Scientist: How does an antibody grip a loop that mixes greasy rings, exposed backbone and charged side chains? That is the problem at this site on guanyl-specific ribonuclease Sa3.

The target: MSSTPISSRATISATARSSDGLPTIREDQLPSEAQHTLNLIDAGGPFPFRRDGIVYHNNSGALPHHEDGWYHEYTVVTPGVSGRGPRRVVCGSDAACFWTADHYSTFRRIVR

The starting Fv, numbered sequentially along each chain: VH: QITLKESGPTLVKPTQTLTLTCTVSGFSLPSSWVHWIRQPPGKALEWLGVIASRGNTAYNAAFMSRLTITKDNSKNQVVLTMNNMDPVDTATYYCARSEWYEYYFDYWGQGTLVTVSS VL: DIQMTQSPSSLSASVGDRVTITCKASQDIGLELAWYQQKPGKAPKLLIYDASKRATGVPDRFSGSGYGTDFTFTISSLQPEDIATYFCQQEAVLPLTFGQGTKLEIK

Structure prediction before any mutation:
């Protein structure tokens, strides 16, 4: 009786970070509504809200710096909340996408 | 000149499947969105769904289980299929165009009345 | 789903009168509201989009205003050809939803 498989599994906890200093999240770890939003982005809509796909200006600098018009924002529907709620996916012209649950205050880079 | 025209049966029996064809002209179907909207006699318009430029769809949840919208760009046609028709589905059915990203309808077909009765 | 409530449900007015119809959304839709005219037996015709912008070819006696949840449609001087039912429609979120309509008659 030699293995310690439970302790090996129990030690997986560190949050990975991308080269831009942002924490990451794998696409399969996102809420199902965020995964649905990513599928709509890949398909080019139709989106649930007319404001889905408008420019995100990144005035706070929370995302890597790029020229204005680089980032576009998309609603992630929050169950039980009317309207757009606080959850978003923001994607850049380079196809990098970022997850926020708190209305652009903090982001994670989505790893696909 | 931009036109849309609905065609198909005007009488359908309960439980049957309705198929309506919207034939478009004067605009590019691959670059526009086409919606289906219905109007029961004397009642408000009801949005049914949309097919986008690339062929992806979104449906009103109230009809989603029995509604399919497809298109054939080479024939300039958008097709509505609605299963399990009921007398409450009696309405004038319209196809309508929107510009990409716009959620209002700048051109409408003339409409076709579909009556669902035994 | 966003509920659109129009008032009045019907009204009668004379040629030359100013007519006002209101539309209330059950939640904030910004400027994302359209108005349509529907004459008996015909498809709706777009008059106003984005709350206040007139569609191409629409006479300037037709206007719209509002923001958020409360919207107004105005005909500045009613003409005989304006007999119709008028509908608002929210442009903000799927499913797109319509007001019940206001039937306008001329005395």

Colleague: Every structure and binding effect here is computed rather than measured. The heavy chain surrounds target Pro46, the light chain runs along target Pro48 and Phe49, and both bring acidic side chains to target Arg50.

Scientist: How does light-chain Glu32Asp compare with this baseline in affinity?

Colleague: It is predicted to match it closely. The shorter acid still rests against target Arg50 and adds a salt bridge, but with no evident benefit, so glutamate stays.

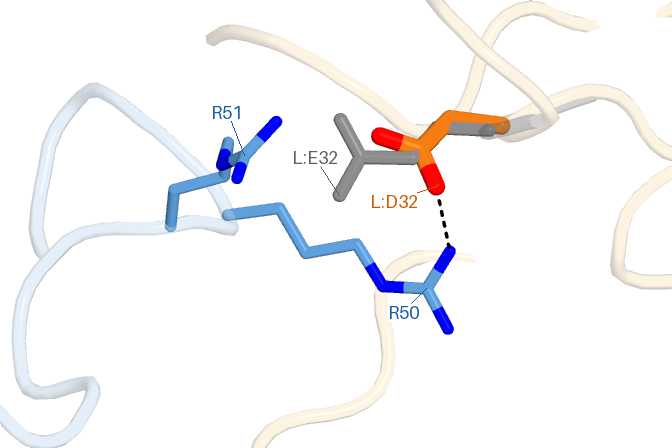
Light-chain Glu32Asp beside target Arg50 and Arg51, with the old side chain gray, the new one orange and the target blue. Only one of the repeated predictions is pictured each time, with dashes for its possible hydrogen bonds; only those that persist from model to model count as bonds in the text.

Scientist: Which way does affinity move with heavy-chain Ala52Met?

Colleague: Sharply downward, in the prediction. Alanine sits against target Pro46, and the mutant has no reliable binding pose. There is probably too little room for methionine.

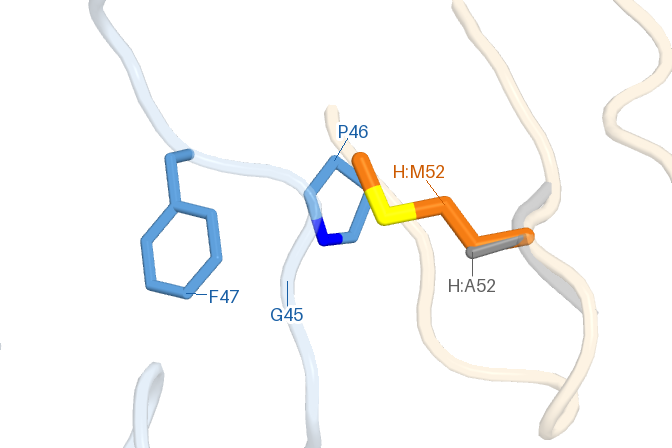
Heavy-chain Ala52Met laid onto the earlier pose, with target Gly45, Pro46 and Phe47.

Scientist: Does heavy-chain Tyr103Asp do anything to binding?

Colleague: Yes, it is predicted to weaken it greatly. Tyrosine hydrogen-bonds to the backbone of target Phe47 and lies against target Arg50. Aspartate may be too short for either role, though the mutant cannot be placed with confidence.

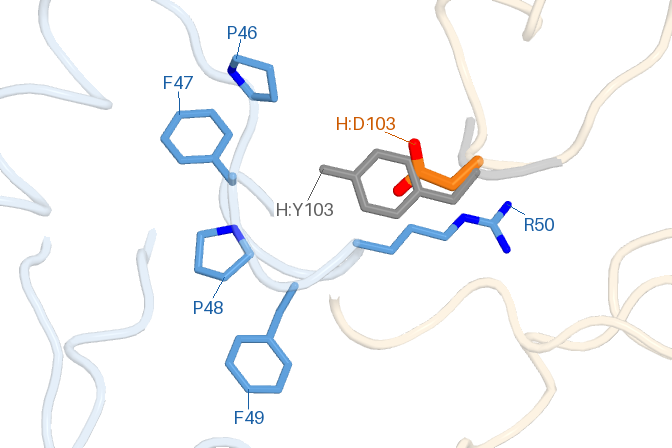
Heavy-chain Tyr103Asp laid onto the earlier pose, with target Pro46 through Arg50.

Scientist: Could heavy-chain Trp100Tyr weaken the interaction?

Colleague: Unlikely; predicted binding stays similar. Neither ring makes lasting contact with the target, and the baseline keeps tryptophan.

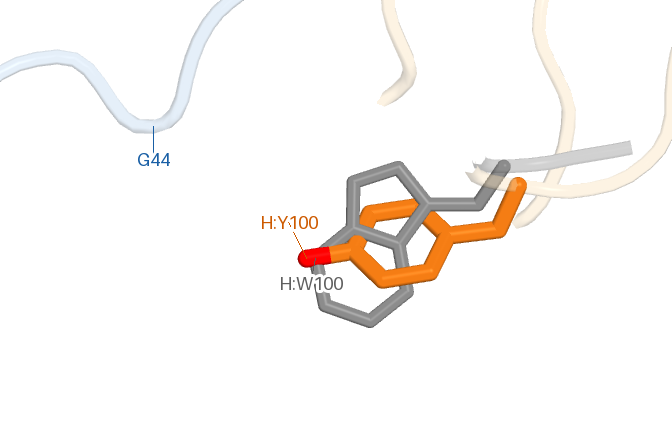
Heavy-chain Trp100Tyr with target Gly44.

Scientist: Briefly, what is the expected effect of light-chain Leu94Asp?

Colleague: It is expected to diminish binding severely. Leucine touches target Pro48, and their backbones share a hydrogen bond. The mutant's pose is uncertain, but a charge beside that nonpolar ring is plausibly costly.

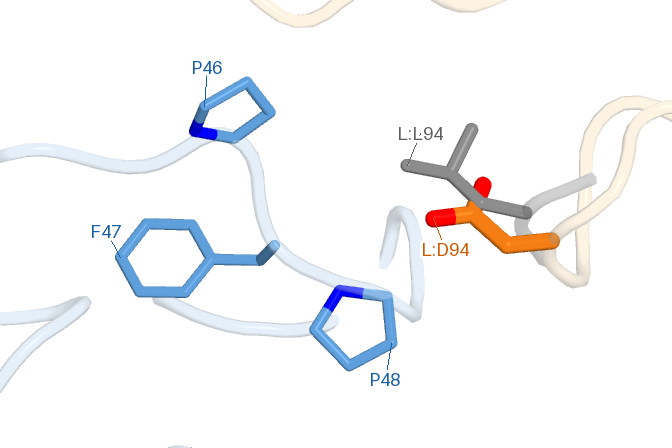
Light-chain Leu94Asp laid onto the earlier pose, with target Pro46, Phe47 and Pro48.

Scientist: How does heavy-chain Tyr103Val compare with the baseline?

Colleague: It falls far short in predicted affinity, with no dependable pose. Valine is hydrophobic, but probably lacks the ring's reach toward target Phe47 and Arg50.

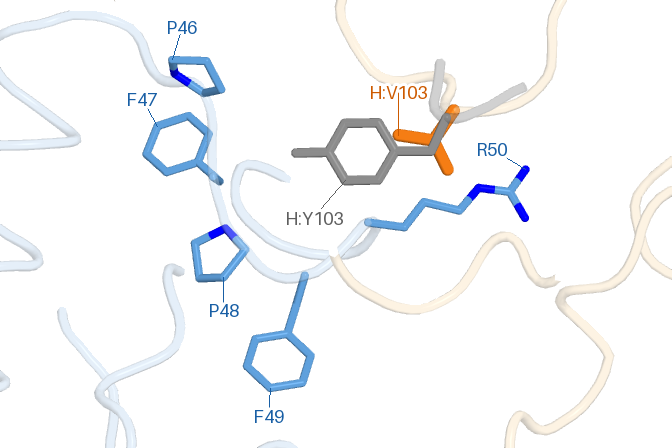
Heavy-chain Tyr103Val with target Pro46 through Arg50.

Scientist: Where does affinity go with heavy-chain Asn56Asp?

Colleague: Steeply down, as modelled. Asparagine leans on target Ala43, while the mutant settles into no convincing arrangement. The shapes are nearly identical, so the added charge is the likely cause.

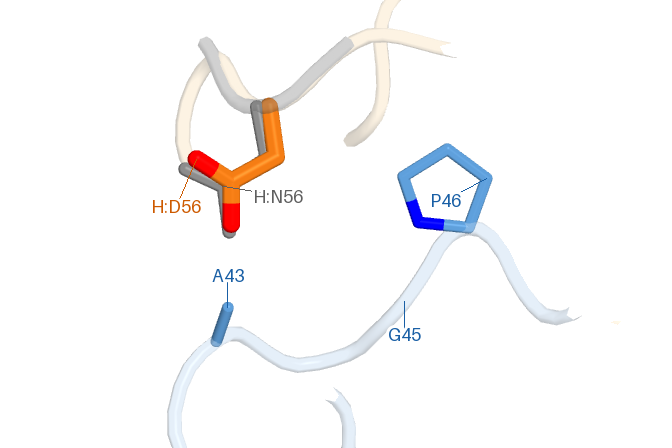
Heavy-chain Asn56Asp with target Ala43, Gly45 and Pro46.

Scientist: Does heavy-chain Tyr103Phe change binding at all?

Colleague: Not really; it is predicted to be neutral. The hydrogen bond to target Phe47 goes, but the ring contacts target Pro48, Phe49 and Arg50. That suggests the ring matters more than the hydroxyl. Tyrosine stays.

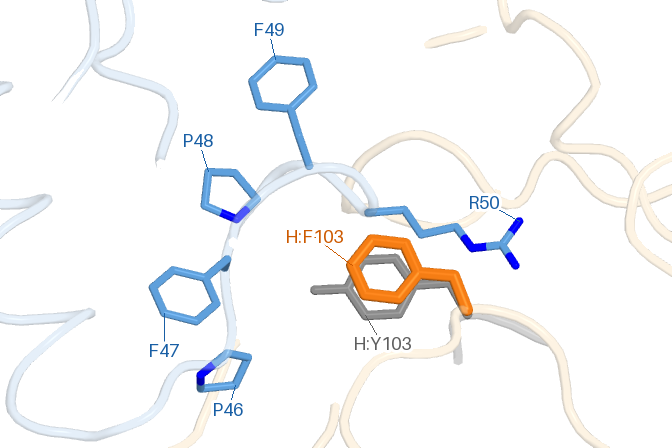
Heavy-chain Tyr103Phe with target Pro46 through Arg50.

Scientist: Could light-chain Glu91Ile weaken the interaction?

Colleague: Unlikely; it is expected to strengthen it, and this mutant becomes the baseline. A salt bridge to target Arg50 gives way to packing, while light-chain Glu32 shifts its packing from target Arg50 to Arg51. With other acids nearby, a nonpolar neighbor may suit the arginine better than another charge.

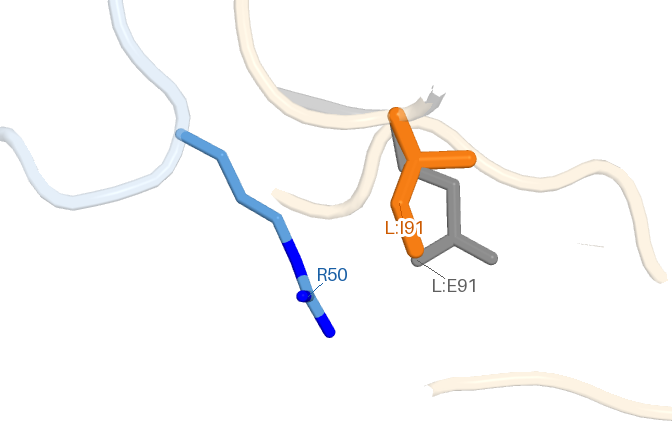
Light-chain Glu91Ile with target Arg50.

Scientist: In short, what should heavy-chain Tyr101Gln do?

Colleague: It is expected to enhance binding, and it is carried forward. Tyrosine only grazes target Arg50, and glutamine brushes target Phe47, Arg50 and Asp52. Such faint contacts don't explain the gain.

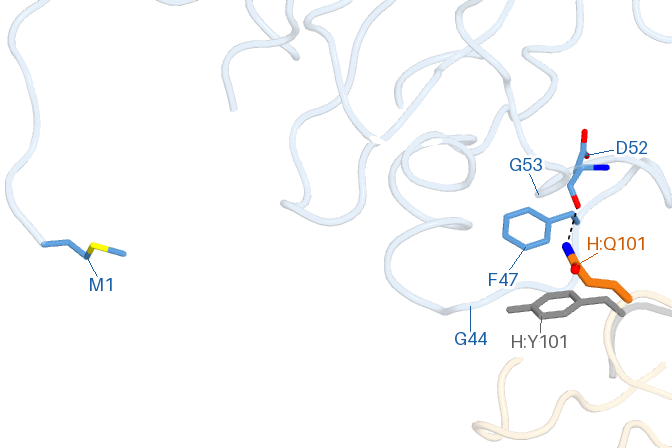
Heavy-chain Tyr101Gln with target residues including Gly44, Phe47 and Asp52.

Scientist: How does heavy-chain Glu102Ile measure up to that new baseline?

Colleague: Its predicted binding is far weaker. The salt bridge to target Arg50 disappears and isoleucine finds no stable contact. Heavy-chain Trp100 now meets target Phe47, apparently without making up the loss.

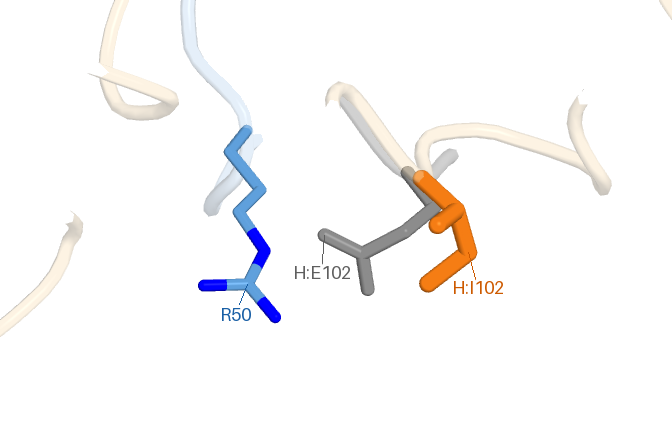
Heavy-chain Glu102Ile with target Arg50.

Scientist: Which direction does heavy-chain Tyr103Leu take affinity?

Colleague: Downward, by prediction. Leucine still contacts target Arg50 but loses the hydrogen bond to target Phe47, although heavy-chain Trp100 and Gln101 gain packing. Since phenylalanine manages without that bond, a flat aromatic face seems to be what is missing.

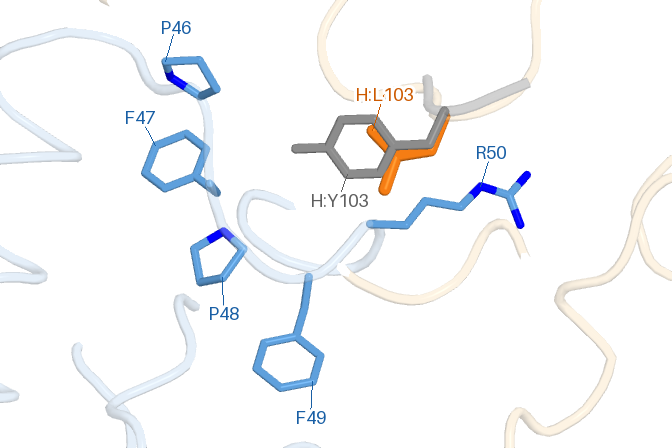
Heavy-chain Tyr103Leu with target Pro46 through Arg50.

Scientist: Does light-chain Glu32Trp affect binding?

Colleague: Yes, computed binding weakens greatly. In this baseline, the glutamate forms a salt bridge with target Arg50 and touches target Arg51. Tryptophan merely rests on target Arg50, which also loses its bridge to light-chain Asp50 and its contact with light-chain Ile91. The bulky ring appears to disrupt the whole cluster.

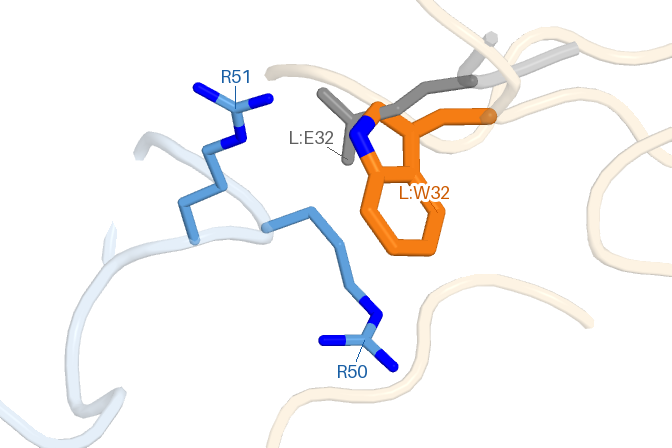
Light-chain Glu32Trp with target Arg50 and Arg51.

Scientist: Could light-chain Leu94Trp loosen the interaction?

Colleague: Yes, the prediction is a large loss. Tryptophan keeps the backbone bond to target Pro48 and spreads across target Pro46 to Pro48. Heavy-chain Tyr103 gains contacts too, but heavy-chain Ala58 leaves target Pro46. Crowding may outweigh the extra contact.

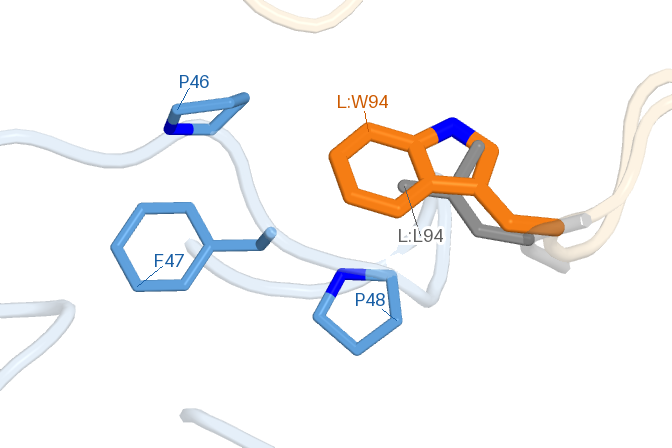
Light-chain Leu94Trp with target Pro46, Phe47 and Pro48.

Scientist: What is the short answer for heavy-chain Glu102Asp?

Colleague: It is expected to diminish binding. The salt bridge to target Arg50 survives, and both aspartate and heavy-chain Gln101 add hydrogen bonds to that residue. The contacts don't account for the decline, though glutamate's longer reach may allow better geometry.

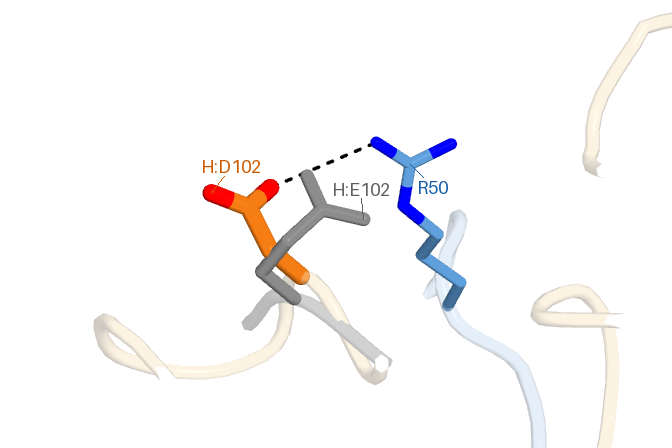
Heavy-chain Glu102Asp with target Arg50.

Scientist: How does light-chain Ala92Tyr compare with the baseline?

Colleague: It outperforms it in predicted affinity and takes its place. The backbone hydrogen bond with target Arg50 remains, and the new ring lies against target Phe49, probably covering nonpolar surface beyond alanine's reach.

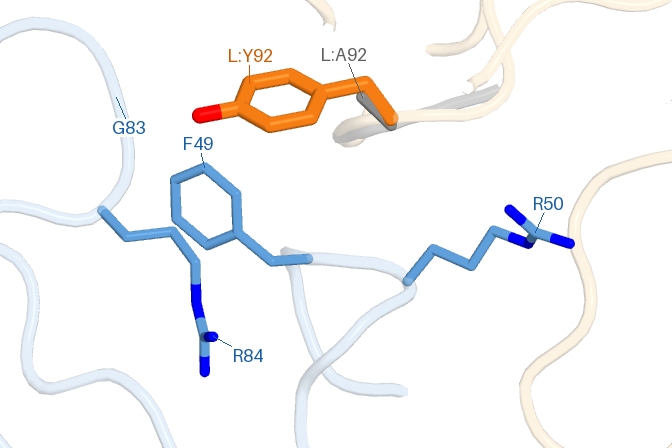
Light-chain Ala92Tyr with target Phe49, Arg50, Gly83 and Arg84.

Scientist: Which way does affinity shift with heavy-chain Thr57Tyr?

Colleague: It is predicted to stay about level. Either side chain only skims target Pro46, so threonine remains.

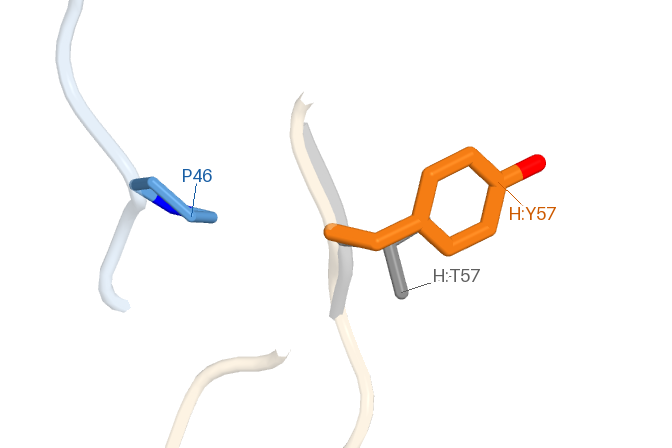
Heavy-chain Thr57Tyr with target Pro46.

Scientist: Does heavy-chain Trp33Tyr make any difference?

Colleague: Not really; modelled binding is similar. The smaller ring still covers target Pro46, though heavy-chain Ala58 loses its packing there, as does heavy-chain Glu102 against target Arg50. Tryptophan is retained.

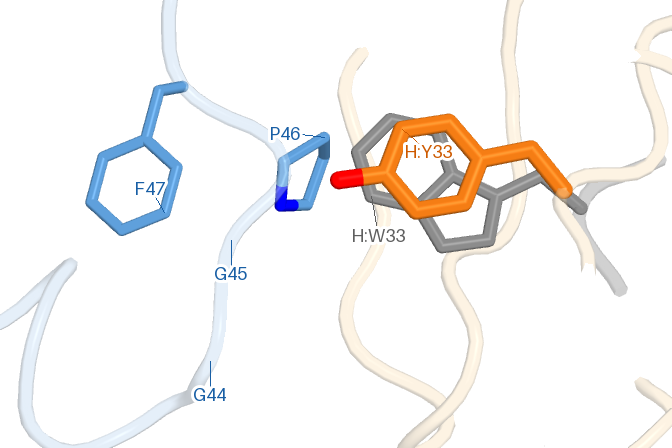
Heavy-chain Trp33Tyr with target Gly44 through Phe47.

Scientist: Which design is best overall?

Colleague: The one with light-chain Glu91Ile + Ala92Tyr and heavy-chain Tyr101Gln, predicted to bind far better than the start. In its confidently modelled interface, heavy-chain Gln101 rests on target Phe47 and hydrogen-bonds to the backbone of target Phe47 and Phe49.

Its sequence: VH: QITLKESGPTLVKPTQTLTLTCTVSGFSLPSSWVHWIRQPPGKALEWLGVIASRGNTAYNAAFMSRLTITKDNSKNQVVLTMNNMDPVDTATYYCARSEWQEYYFDYWGQGTLVTVSS VL: DIQMTQSPSSLSASVGDRVTITCKASQDIGLELAWYQQKPGKAPKLLIYDASKRATGVPDRFSGSGYGTDFTFTISSLQPEDIATYFCQQIYVLPLTFGQGTKLEIK

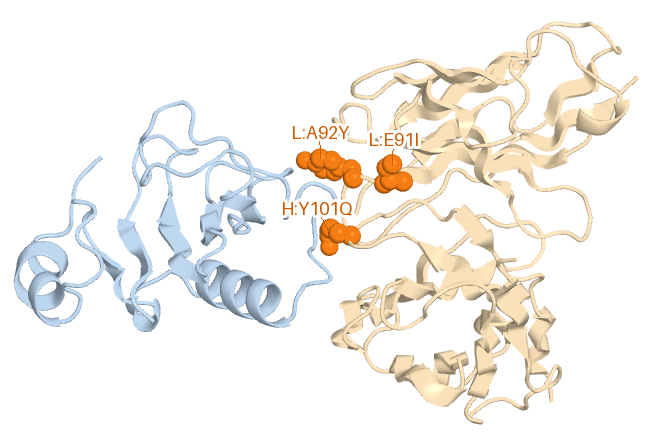
The final complex, with the target pale blue, the binder pale orange and the side chains that differ from the start as orange spheres.

Scientist: So what does this target want from a binder?

Colleague: Around target Arg50, the predictions favor charge mixed with packing: acids at heavy-chain Glu102 and light-chain Glu32 and Asp50, nonpolar light-chain Ile91, and an aromatic ring at heavy-chain position 103. They favor light-chain Tyr92 against target Phe49, light-chain Leu94 against target Pro48, and polar heavy-chain Gln101 beside the loop's backbone. Target Pro46 suits a ring at heavy-chain position 33 and small heavy-chain Ala52, while target Ala43 suits neutral heavy-chain Asn56.

They disfavor extra bulk at heavy-chain position 52 and light-chain positions 32 and 94, aspartate at heavy-chain position 56 or light-chain position 94, losing the ring at heavy-chain position 103, and shortening or removing the acid at heavy-chain position 102.